A phenylalanine sits on a strand of the target, its aromatic ring flanked in sequence by a lysine and a glutamate. The target is RPABC3 from sordariomyceta, a subunit shared by DNA-directed RNA polymerases I, II and III, and the binder is a nanobody of 126 residues.

Target sequence: MTTTGGDVTLFEESFTITNFDQSKYDRVARISATSADNQTVMTLDINIELFPCAVSDNLHVVLATSLAHDGSKDEEKGWRDVAKGSGGGAEATLADMFDYVCHGKIYKFEDADDGQIIKAYVSFGGMLMSLEGPYKKLTPLRVDYTYLLIKK

Starting nanobody: QVQLQESGGGLVQAGGSLRLSCAASGRTDIIFIMGWYRQAPGKEREFVATIASDGRTNYADSVKGRFTISRDNAKNTVYLQMNSLKPEDTAVYYCAASGNWLSFLRGDDLEYFDYWGQGTQVTVSS

The two are predicted to dock like this:
Amino acid sequence: MTTTGGDVTLFEESFTITNFDQSKYDRVARISATSADNQTVMTLDINIELFPCAVSDNLHVVLATSLAHDGSKDEEKGWRDVAKGSGGGAEATLADMFDYVCHGKIYKFEDADDGQIIKAYVSFGGMLMSLEGPYKKLTPLRVDYTYLLIKK
Amino acid sequence: QVQLQESGGGLVQAGGSLRLSCAASGRTDIIFIMGWYRQAPGKEREFVATIASDGRTNYADSVKGRFTISRDNAKNTVYLQMNSLKPEDTAVYYCAASGNWLSFLRGDDLEYFDYWGQGTQVTVSS
């Protein structure tokens, strides 16, 4: 149902990087970031060769079920494959609007304050992400595959 | 994507015990919460117990101390041990599963469960 179309966005927030730690990995940094409303905290292992970033950078972060353009219907099959689209007159994919895209799985949840705060855990091939915030902001997340999209 | 199959229901005298089982198959990798719900004739389906993949459990007040939920993650199977059964426990018992953490926290909201079994009848005679 939701995995085959419809609203593809599970989570969308703007974050400011508050911590950057490359001490344990060659080309990967663990970053921490706080949302603009200060309600959500993110940690993320990120490939800094693909996505250079630093403390105080602002990030737009999206989790999505599909790379199809949000709100658009696929009137045709995958002939307009996202892997081929790099511009021109064709309609851009969701990935074309972002600087960093990876695919992974939401695999675990924890809670605090009697369920008012939820922490979700996502893995992108062993590179880890966490999101912690009010349960209402994280309600659409569930154990399943997801795309992470980040834009400066 | 997920199929759930209950077993273990039947007829039992008040004060007796039954053990229900529910086996999950299909895309079991997306299951985080499994649980048991029940529906008596003429009543709404109600929460009985849930268990998360990490072993945390929740119970309805009406069954605390009498029912125990457990889970074998290797077999993708959840169990409900029902002791000290009362005629009021008579119902069809449904297995449910979800990948959403709110199904554990808000177990009385059935919309958080994506997958349901066909149900197994439990009848407790006086």
């Amino acid at each position: 149902m939701t995995t085959t179309g419809g609203d593809v966005t599970l989570f969308e927030e703007s974050f400011t990087i508050t911590n950057f730690d490359q001490s344990k990995y060659d080309r990967v940094a663990r970053i921490s970031a706080t949302s603009a409303d200060n309600q959500t905290v993110m940690t993320l292992d990120i490939n800094i060769e693909l996505f250079p970033c630093a403390v105080s950078d602002n990030l737009h972060v999206v989790l999505a079920t599909s790379l199809a353009h949000d709100g658009s219907k696929d009137e045709e099959k995958g002939w307009r494959d996202v892997a081929k689209g790099s511009g021109g007159g064709a309609e851009a994919t969701l990935a074309d609007m972002f600087d960093y895209v990876c695919h992974g799985k939401i695999y675990k949840f924890e809670d605090a304050d009697d369920g008012q705060i939820i922490k979700a855990y996502v893995s992108f091939g062993g590179m880890l992400m966490s999101l912690e915030g009010p349960y209402k902001k994280l309600t659409p997340l569930r154990v399943d595959y997801t795309y992470l999209l980040i834009k400066k | 994507q997920v199929q759930l199959q209950e077993s273990g229901g039947g007829l039992v005298q008040a004060g007796g015990s039954l053990r229900l089982s529910c086996a999950a198959s299909g895309r079991t990798d997306i299951i985080f919460i499994m649980g048991w719900y029940r529906q008596a004739p003429g009543k709404e389906r109600e929460f009985v117990a849930t268990i998360a993949s990490d072993g945390r459990t929740n119970y309805a007040d009406s069954v605390k101390g009498r029912f125990t939920i457990s889970r074998d993650n290797a077999k993708n199977t959840v169990y409900l041990q029902m002791n000290s059964l009362k005629p009021e426990d008579t119902a069809v018992y449904y297995c449910a599963a979800s990948g959403n953490w709110l199904s554990f926290l808000r177990g009385d909201d059935l919309e958080y469960f994506d997958y349901w079994g066909q149900g197994t009848q439990v009848t407790v005679s006086s």

Each candidate makes one swap in the template, the best design so far, and is compared with it. All structures and changes in binding described here come from computation, not measurement. Residues are numbered sequentially along each chain, without an antibody numbering scheme, and CDR1 to CDR3 are the nanobody's variable loops.

## Candidate 1: R27L

With R27L in CDR1, is binding to the target tightened or loosened? Loosened, by the look of the prediction. A long, positively charged side chain gives way to a shorter hydrophobic one. Neither design is placed reliably on the target, so contacts cannot explain the decline. The starting design remains the template.

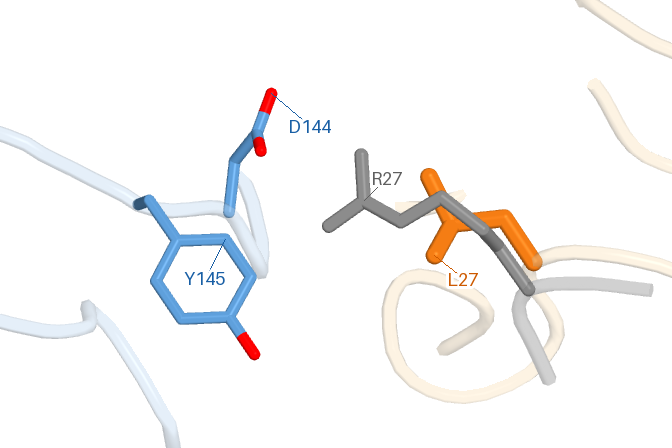
The binder's R27L swap is shown with target D144 and Y145, with the old side chain gray, the new one orange and the target's residues blue. These views use one predicted model apiece and draw its polar contacts as dashes; the discussion ignores those that don't recur across predictions.

## Candidate 2: I30S

How would you describe the impact of I30S on binding? Negative, most likely, according to the model. Serine is smaller and more polar than isoleucine, so CDR1 may lose useful hydrophobic surface, though there is no dependable pose to confirm this. The template keeps I30.

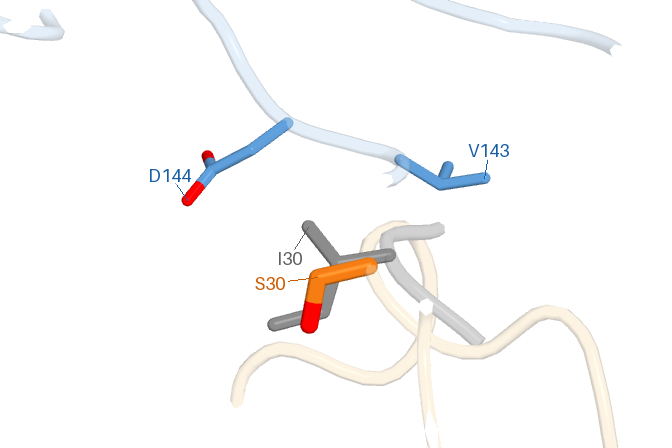
The binder's I30S swap is shown with target V143 and D144.

## Candidate 3: N100F

What happens to binding when the binder carries N100F? Predicted binding deteriorates. This CDR3 swap trades a small amide that can form hydrogen bonds for a bulky nonpolar ring. With both poses uncertain, the cost could lie in either size or polarity. N100 stays.

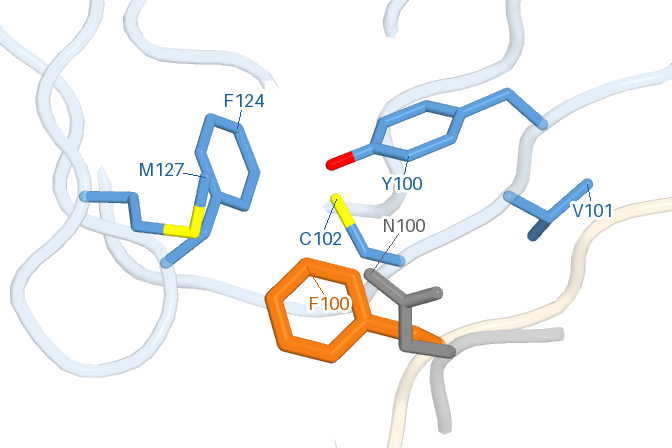
N100F is shown with target Y100, V101, C102, F124 and M127, with the old binder laid onto the new pose.

## Candidate 4: R56Y

If we introduce R56Y in CDR2, should we expect the binder to improve? No, expect a decline. Tyrosine lacks arginine's charge and flexible reach, but neither complex is modelled firmly enough to tie that to a contact. The swap is set aside.

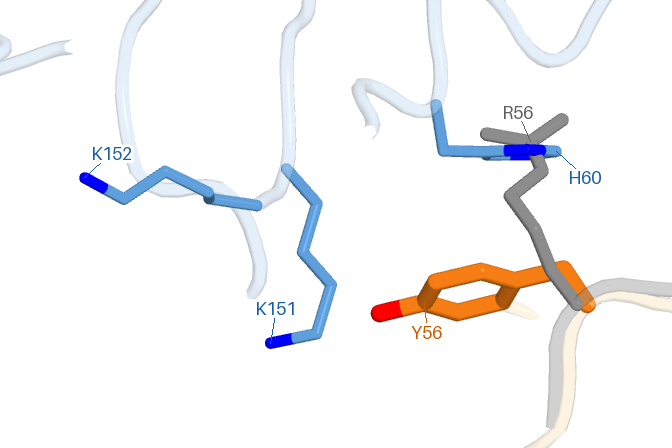
R56Y is shown with target H60, K151 and K152, with the old binder laid onto the new pose.

## Candidate 5: G99D

Does G99D tighten or loosen the binder's hold? It loosens it, going by the prediction. Aspartate adds bulk and negative charge to CDR3 where glycine has only a hydrogen. That might restrict the loop's shape, although neither design has a trustworthy pose. The template is unchanged.

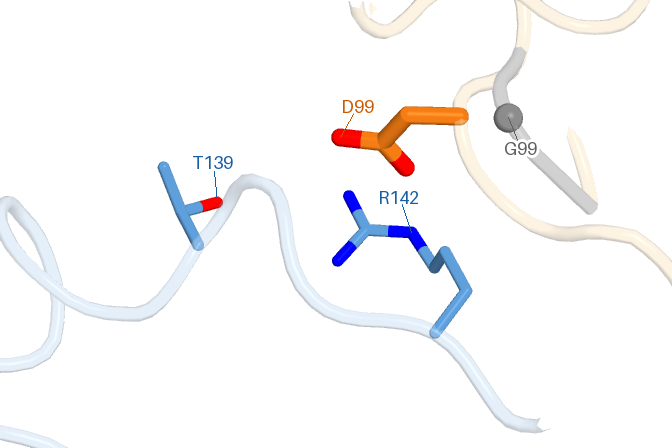
G99D is shown with target T139 and R142, with the old binder laid onto the new pose.

## Candidate 6: W101M

What is the impact of W101M in CDR3 on binding? Strongly positive, the model predicts. With tryptophan the binder has no reliable placement, and with methionine it settles onto a defined site. M101 lies against target F109, I118, L138 and T139, and its backbone forms a hydrogen bond with the backbone of target L141.

A flexible nonpolar chain plausibly fits this largely hydrophobic patch more easily than tryptophan's broad double ring. This candidate becomes the template.

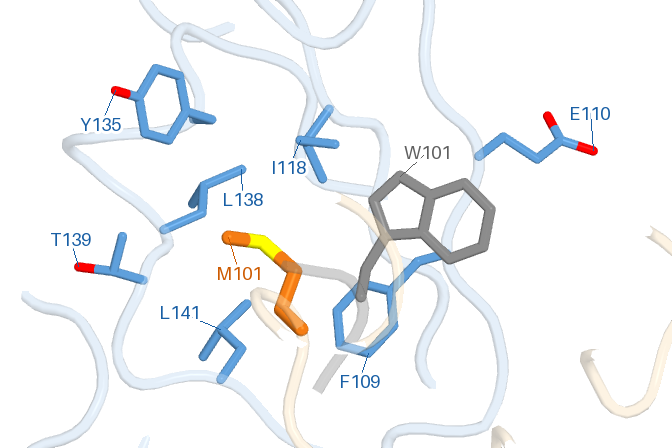
The binder's W101M swap is shown with target F109, E110, I118, Y135, L138, T139 and L141.

## Candidate 7: D29T

What happens to binding when CDR1 carries D29T? It is predicted to deteriorate sharply. In the template, D29 forms a salt bridge with target K105 and also hydrogen-bonds to it through the binder's backbone. With threonine, the pose becomes uncertain. A neutral side chain cannot balance the lysine's charge, which suggests that the salt bridge helps anchor this loop. D29 is retained.

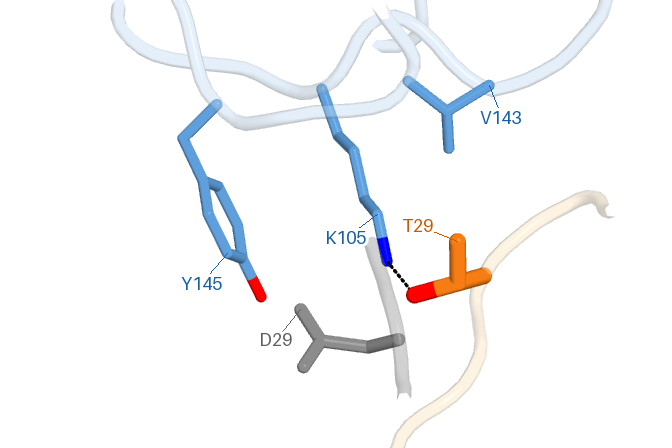
The binder's D29T swap is shown with target K105, V143 and Y145.

## Candidate 8: G99W

Should we expect G99W to improve the binder? No, expect a steep decline. The template's G99 shares a backbone hydrogen bond with target V143, whereas the tryptophan version cannot be placed reliably. Such a bond brings the two main chains close together, probably leaving no space for a large ring system. The template keeps its glycine.

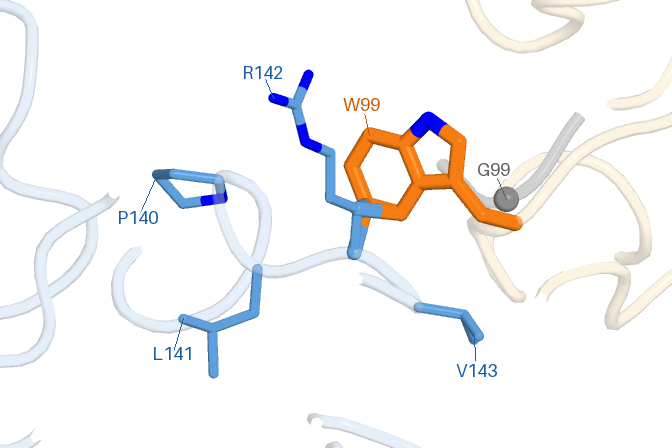
The binder's G99W swap is shown with target P140, L141, R142 and V143.

## Candidate 9: R106M

With R106M in CDR3, is binding tightened or loosened? Greatly loosened, by the look of the model. Binder R106 only grazes target Y135, yet methionine leaves the whole pose in doubt. So faint a contact does not explain so large a loss. Positive charge may matter for the loop's shape or its wider electrostatics. The swap is dropped.

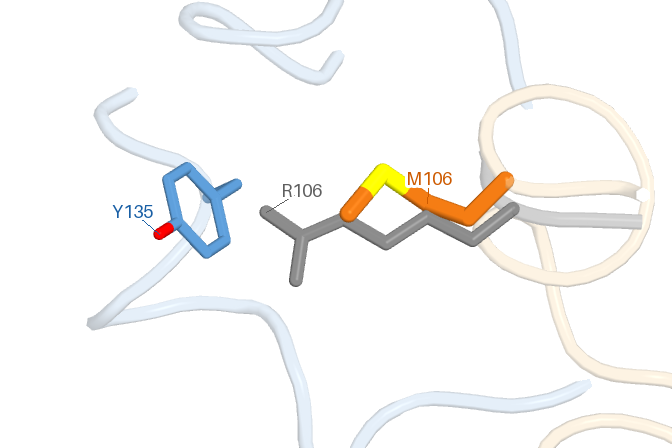
The binder's R106M swap is shown with target Y135.

## Candidate 10: R106K

How would you describe the effect of R106K on binding? Positive, as computed. Lysine brushes target Y135 just as lightly as arginine does. The gains appear next door, where binder F104 now rests against target I118 and binder L105 against target G115.

Lysine keeps the charge that methionine lacks, and its tip is smaller than arginine's, which may let the neighbouring residues settle closer. R106K joins W101M in the template.

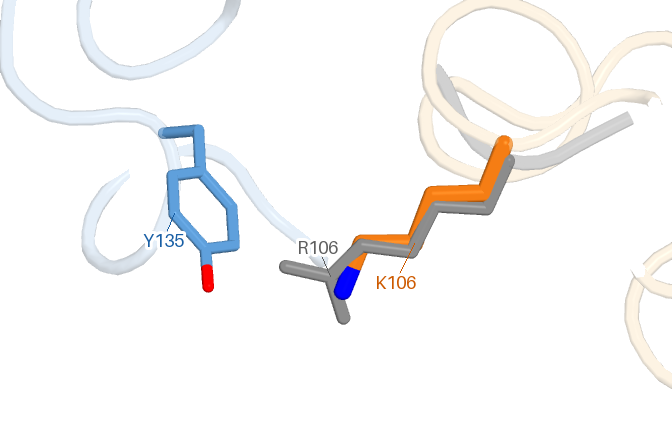
The binder's R106K swap is shown with target Y135.

## Candidate 11: G99I

What becomes of binding when the binder carries G99I? Modelled binding falls a long way. Glycine pairs its backbone with that of target V143, while isoleucine yields no dependable pose. A side chain that branches right beside the main chain may crowd this pairing or disfavor the shape it needs, in keeping with the results for aspartate and tryptophan. G99 stays.

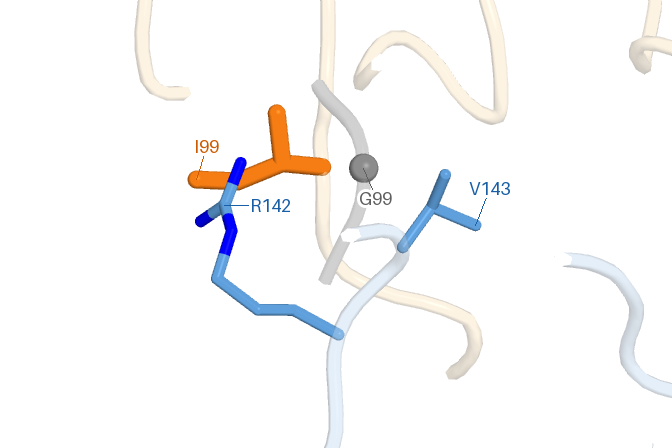
G99I is shown with target R142 and V143, with the variant laid onto the earlier design's pose.

## Candidate 12: M101Y

If we introduce M101Y, should we expect the binder to improve? Yes, improvement is expected. In the current template, M101 contacts target F109, I118, Y135, L138 and T139. Tyrosine keeps F109 and I118 but gives up the others, along with the backbone bond to target L141. It instead lies along target E110 and D111 and forms a hydrogen bond to D111.

Other contacts shift too. Binder R56 gains a hydrogen bond to the backbone of target F109, and binder N100 bonds to the backbone of target T139 and leans on target R142. Binder F104 loses its contacts with target F109, E110 and D111, a stretch that Y101 now covers.

Tyrosine seems to suit this border between nonpolar and acidic surface, offering a ring smaller than tryptophan's and a hydroxyl that methionine lacks. This candidate becomes the template.

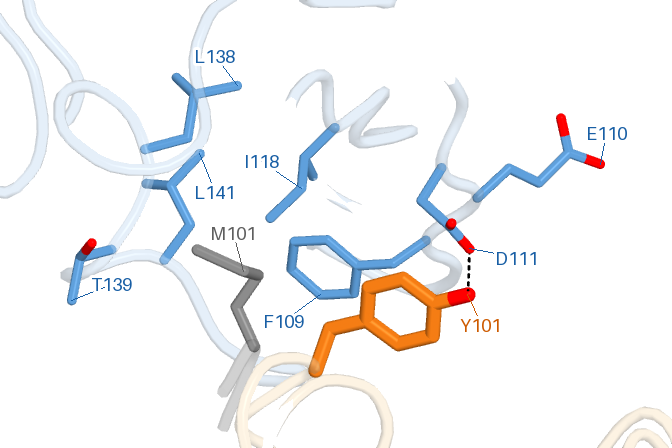
The binder's M101Y swap is shown with target F109, E110, D111, I118, L138, T139 and L141.

## Candidate 13: F32M

Does F32M in CDR1 tighten or loosen binding? It loosens it, judging by the prediction. Binder F32 sits against target K108, F109 and V143, and methionine holds on to only F109 and V143. Binder R56 also loses its bond to the backbone of target F109, and binder Y101 parts from target I118. The flat, rigid ring probably covers this surface better and steadies the other loops. The template keeps F32.

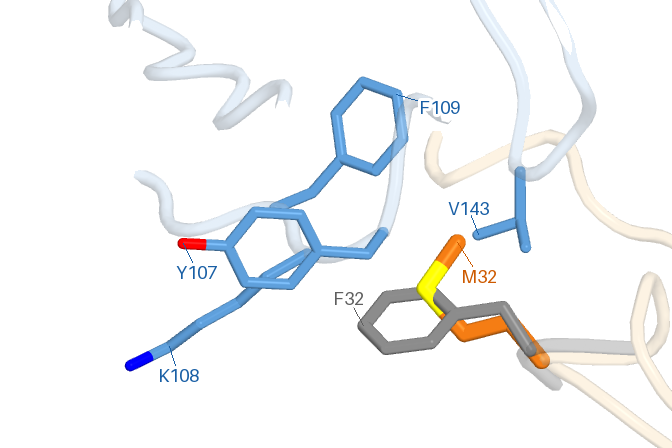
The binder's F32M swap is shown with target Y107, K108, F109 and V143.

## Candidate 14: Y101G

How would you describe the impact of Y101G? Strongly negative, in the model. Glycine removes the side chain that covers target F109, E110, D111 and I118 and bonds to D111, and no convincing pose remains. Relief from tryptophan's bulk is apparently not enough, and the position seems to need a side chain that fills the patch. Y101 is retained.

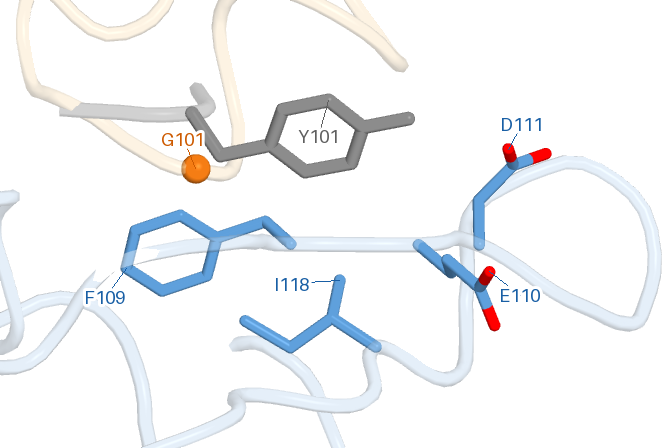
The binder's Y101G swap is shown with target F109, E110, D111 and I118.

## Candidate 15: G99V

What happens to binding when the binder carries G99V? It is predicted to deteriorate badly. The template's backbone bond to target V143 gives way to an uncertain pose. Even compact valine fares poorly, as aspartate, tryptophan and isoleucine do, so the position probably depends on glycine's tiny size or backbone freedom. The template stands.

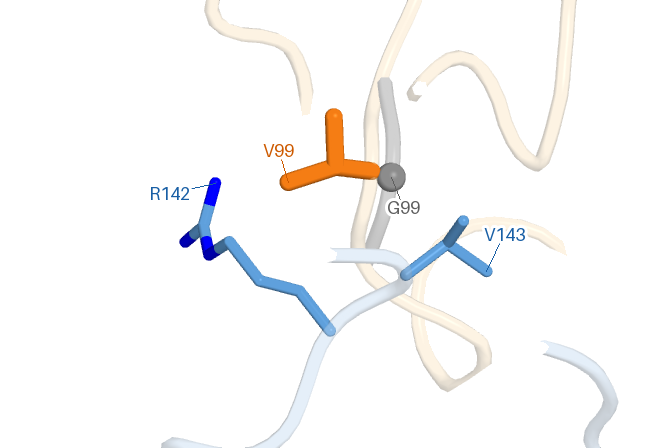
G99V is shown with target R142 and V143, with the variant laid onto the earlier design's pose.

## The resulting design

The best design overall is candidate 12, which differs from the start by W101Y and R106K. It is predicted to bind far better than the start, and its interface is modelled with confidence.

Final sequence: QVQLQESGGGLVQAGGSLRLSCAASGRTDIIFIMGWYRQAPGKEREFVATIASDGRTNYADSVKGRFTISRDNAKNTVYLQMNSLKPEDTAVYYCAASGNYLSFLKGDDLEYFDYWGQGTQVTVSS

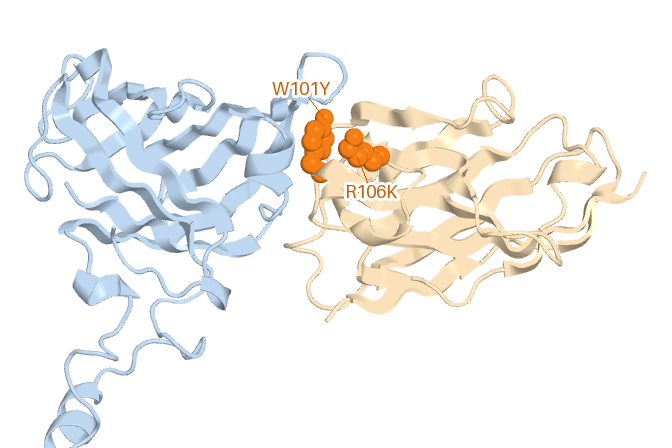
The whole final complex is shown with the target pale blue, the binder pale orange and the side chains that differ from the start as orange spheres.

## What this target wants from a binder

The predictions favor aromatic rings from binder positions 32 and 101 against target F109. Phenylalanine does better than methionine at 32. At 101, tyrosine does best of those tried and also bonds to target D111, methionine comes next, and tryptophan and glycine fare much worse. In the same loop, they favor glycine at 99, for backbone pairing with target V143, and a positive charge at 106, preferably lysine.

Salt bridges support this core in the final model, joining binder R27 to target D144 and binder D114 to target R142. Aspartate is favored at binder 29, although only its backbone bond to target K105 appears in that model. Binder R56 and N100 supply hydrogen bonds to the target's backbone, and binder I30 rests on target D144. Binder L102 covers target Y135 and T139, and binder L105 covers target D111, G115 and I118, though no swap tests these leucines or D114.

Above all, the predictions argue against adding a side chain at binder 99, removing the one at 101, or neutralizing 29 or 106. They also disfavor R27L, I30S, R56Y and N100F, with less certainty about why, since those comparisons lack a reliable pose.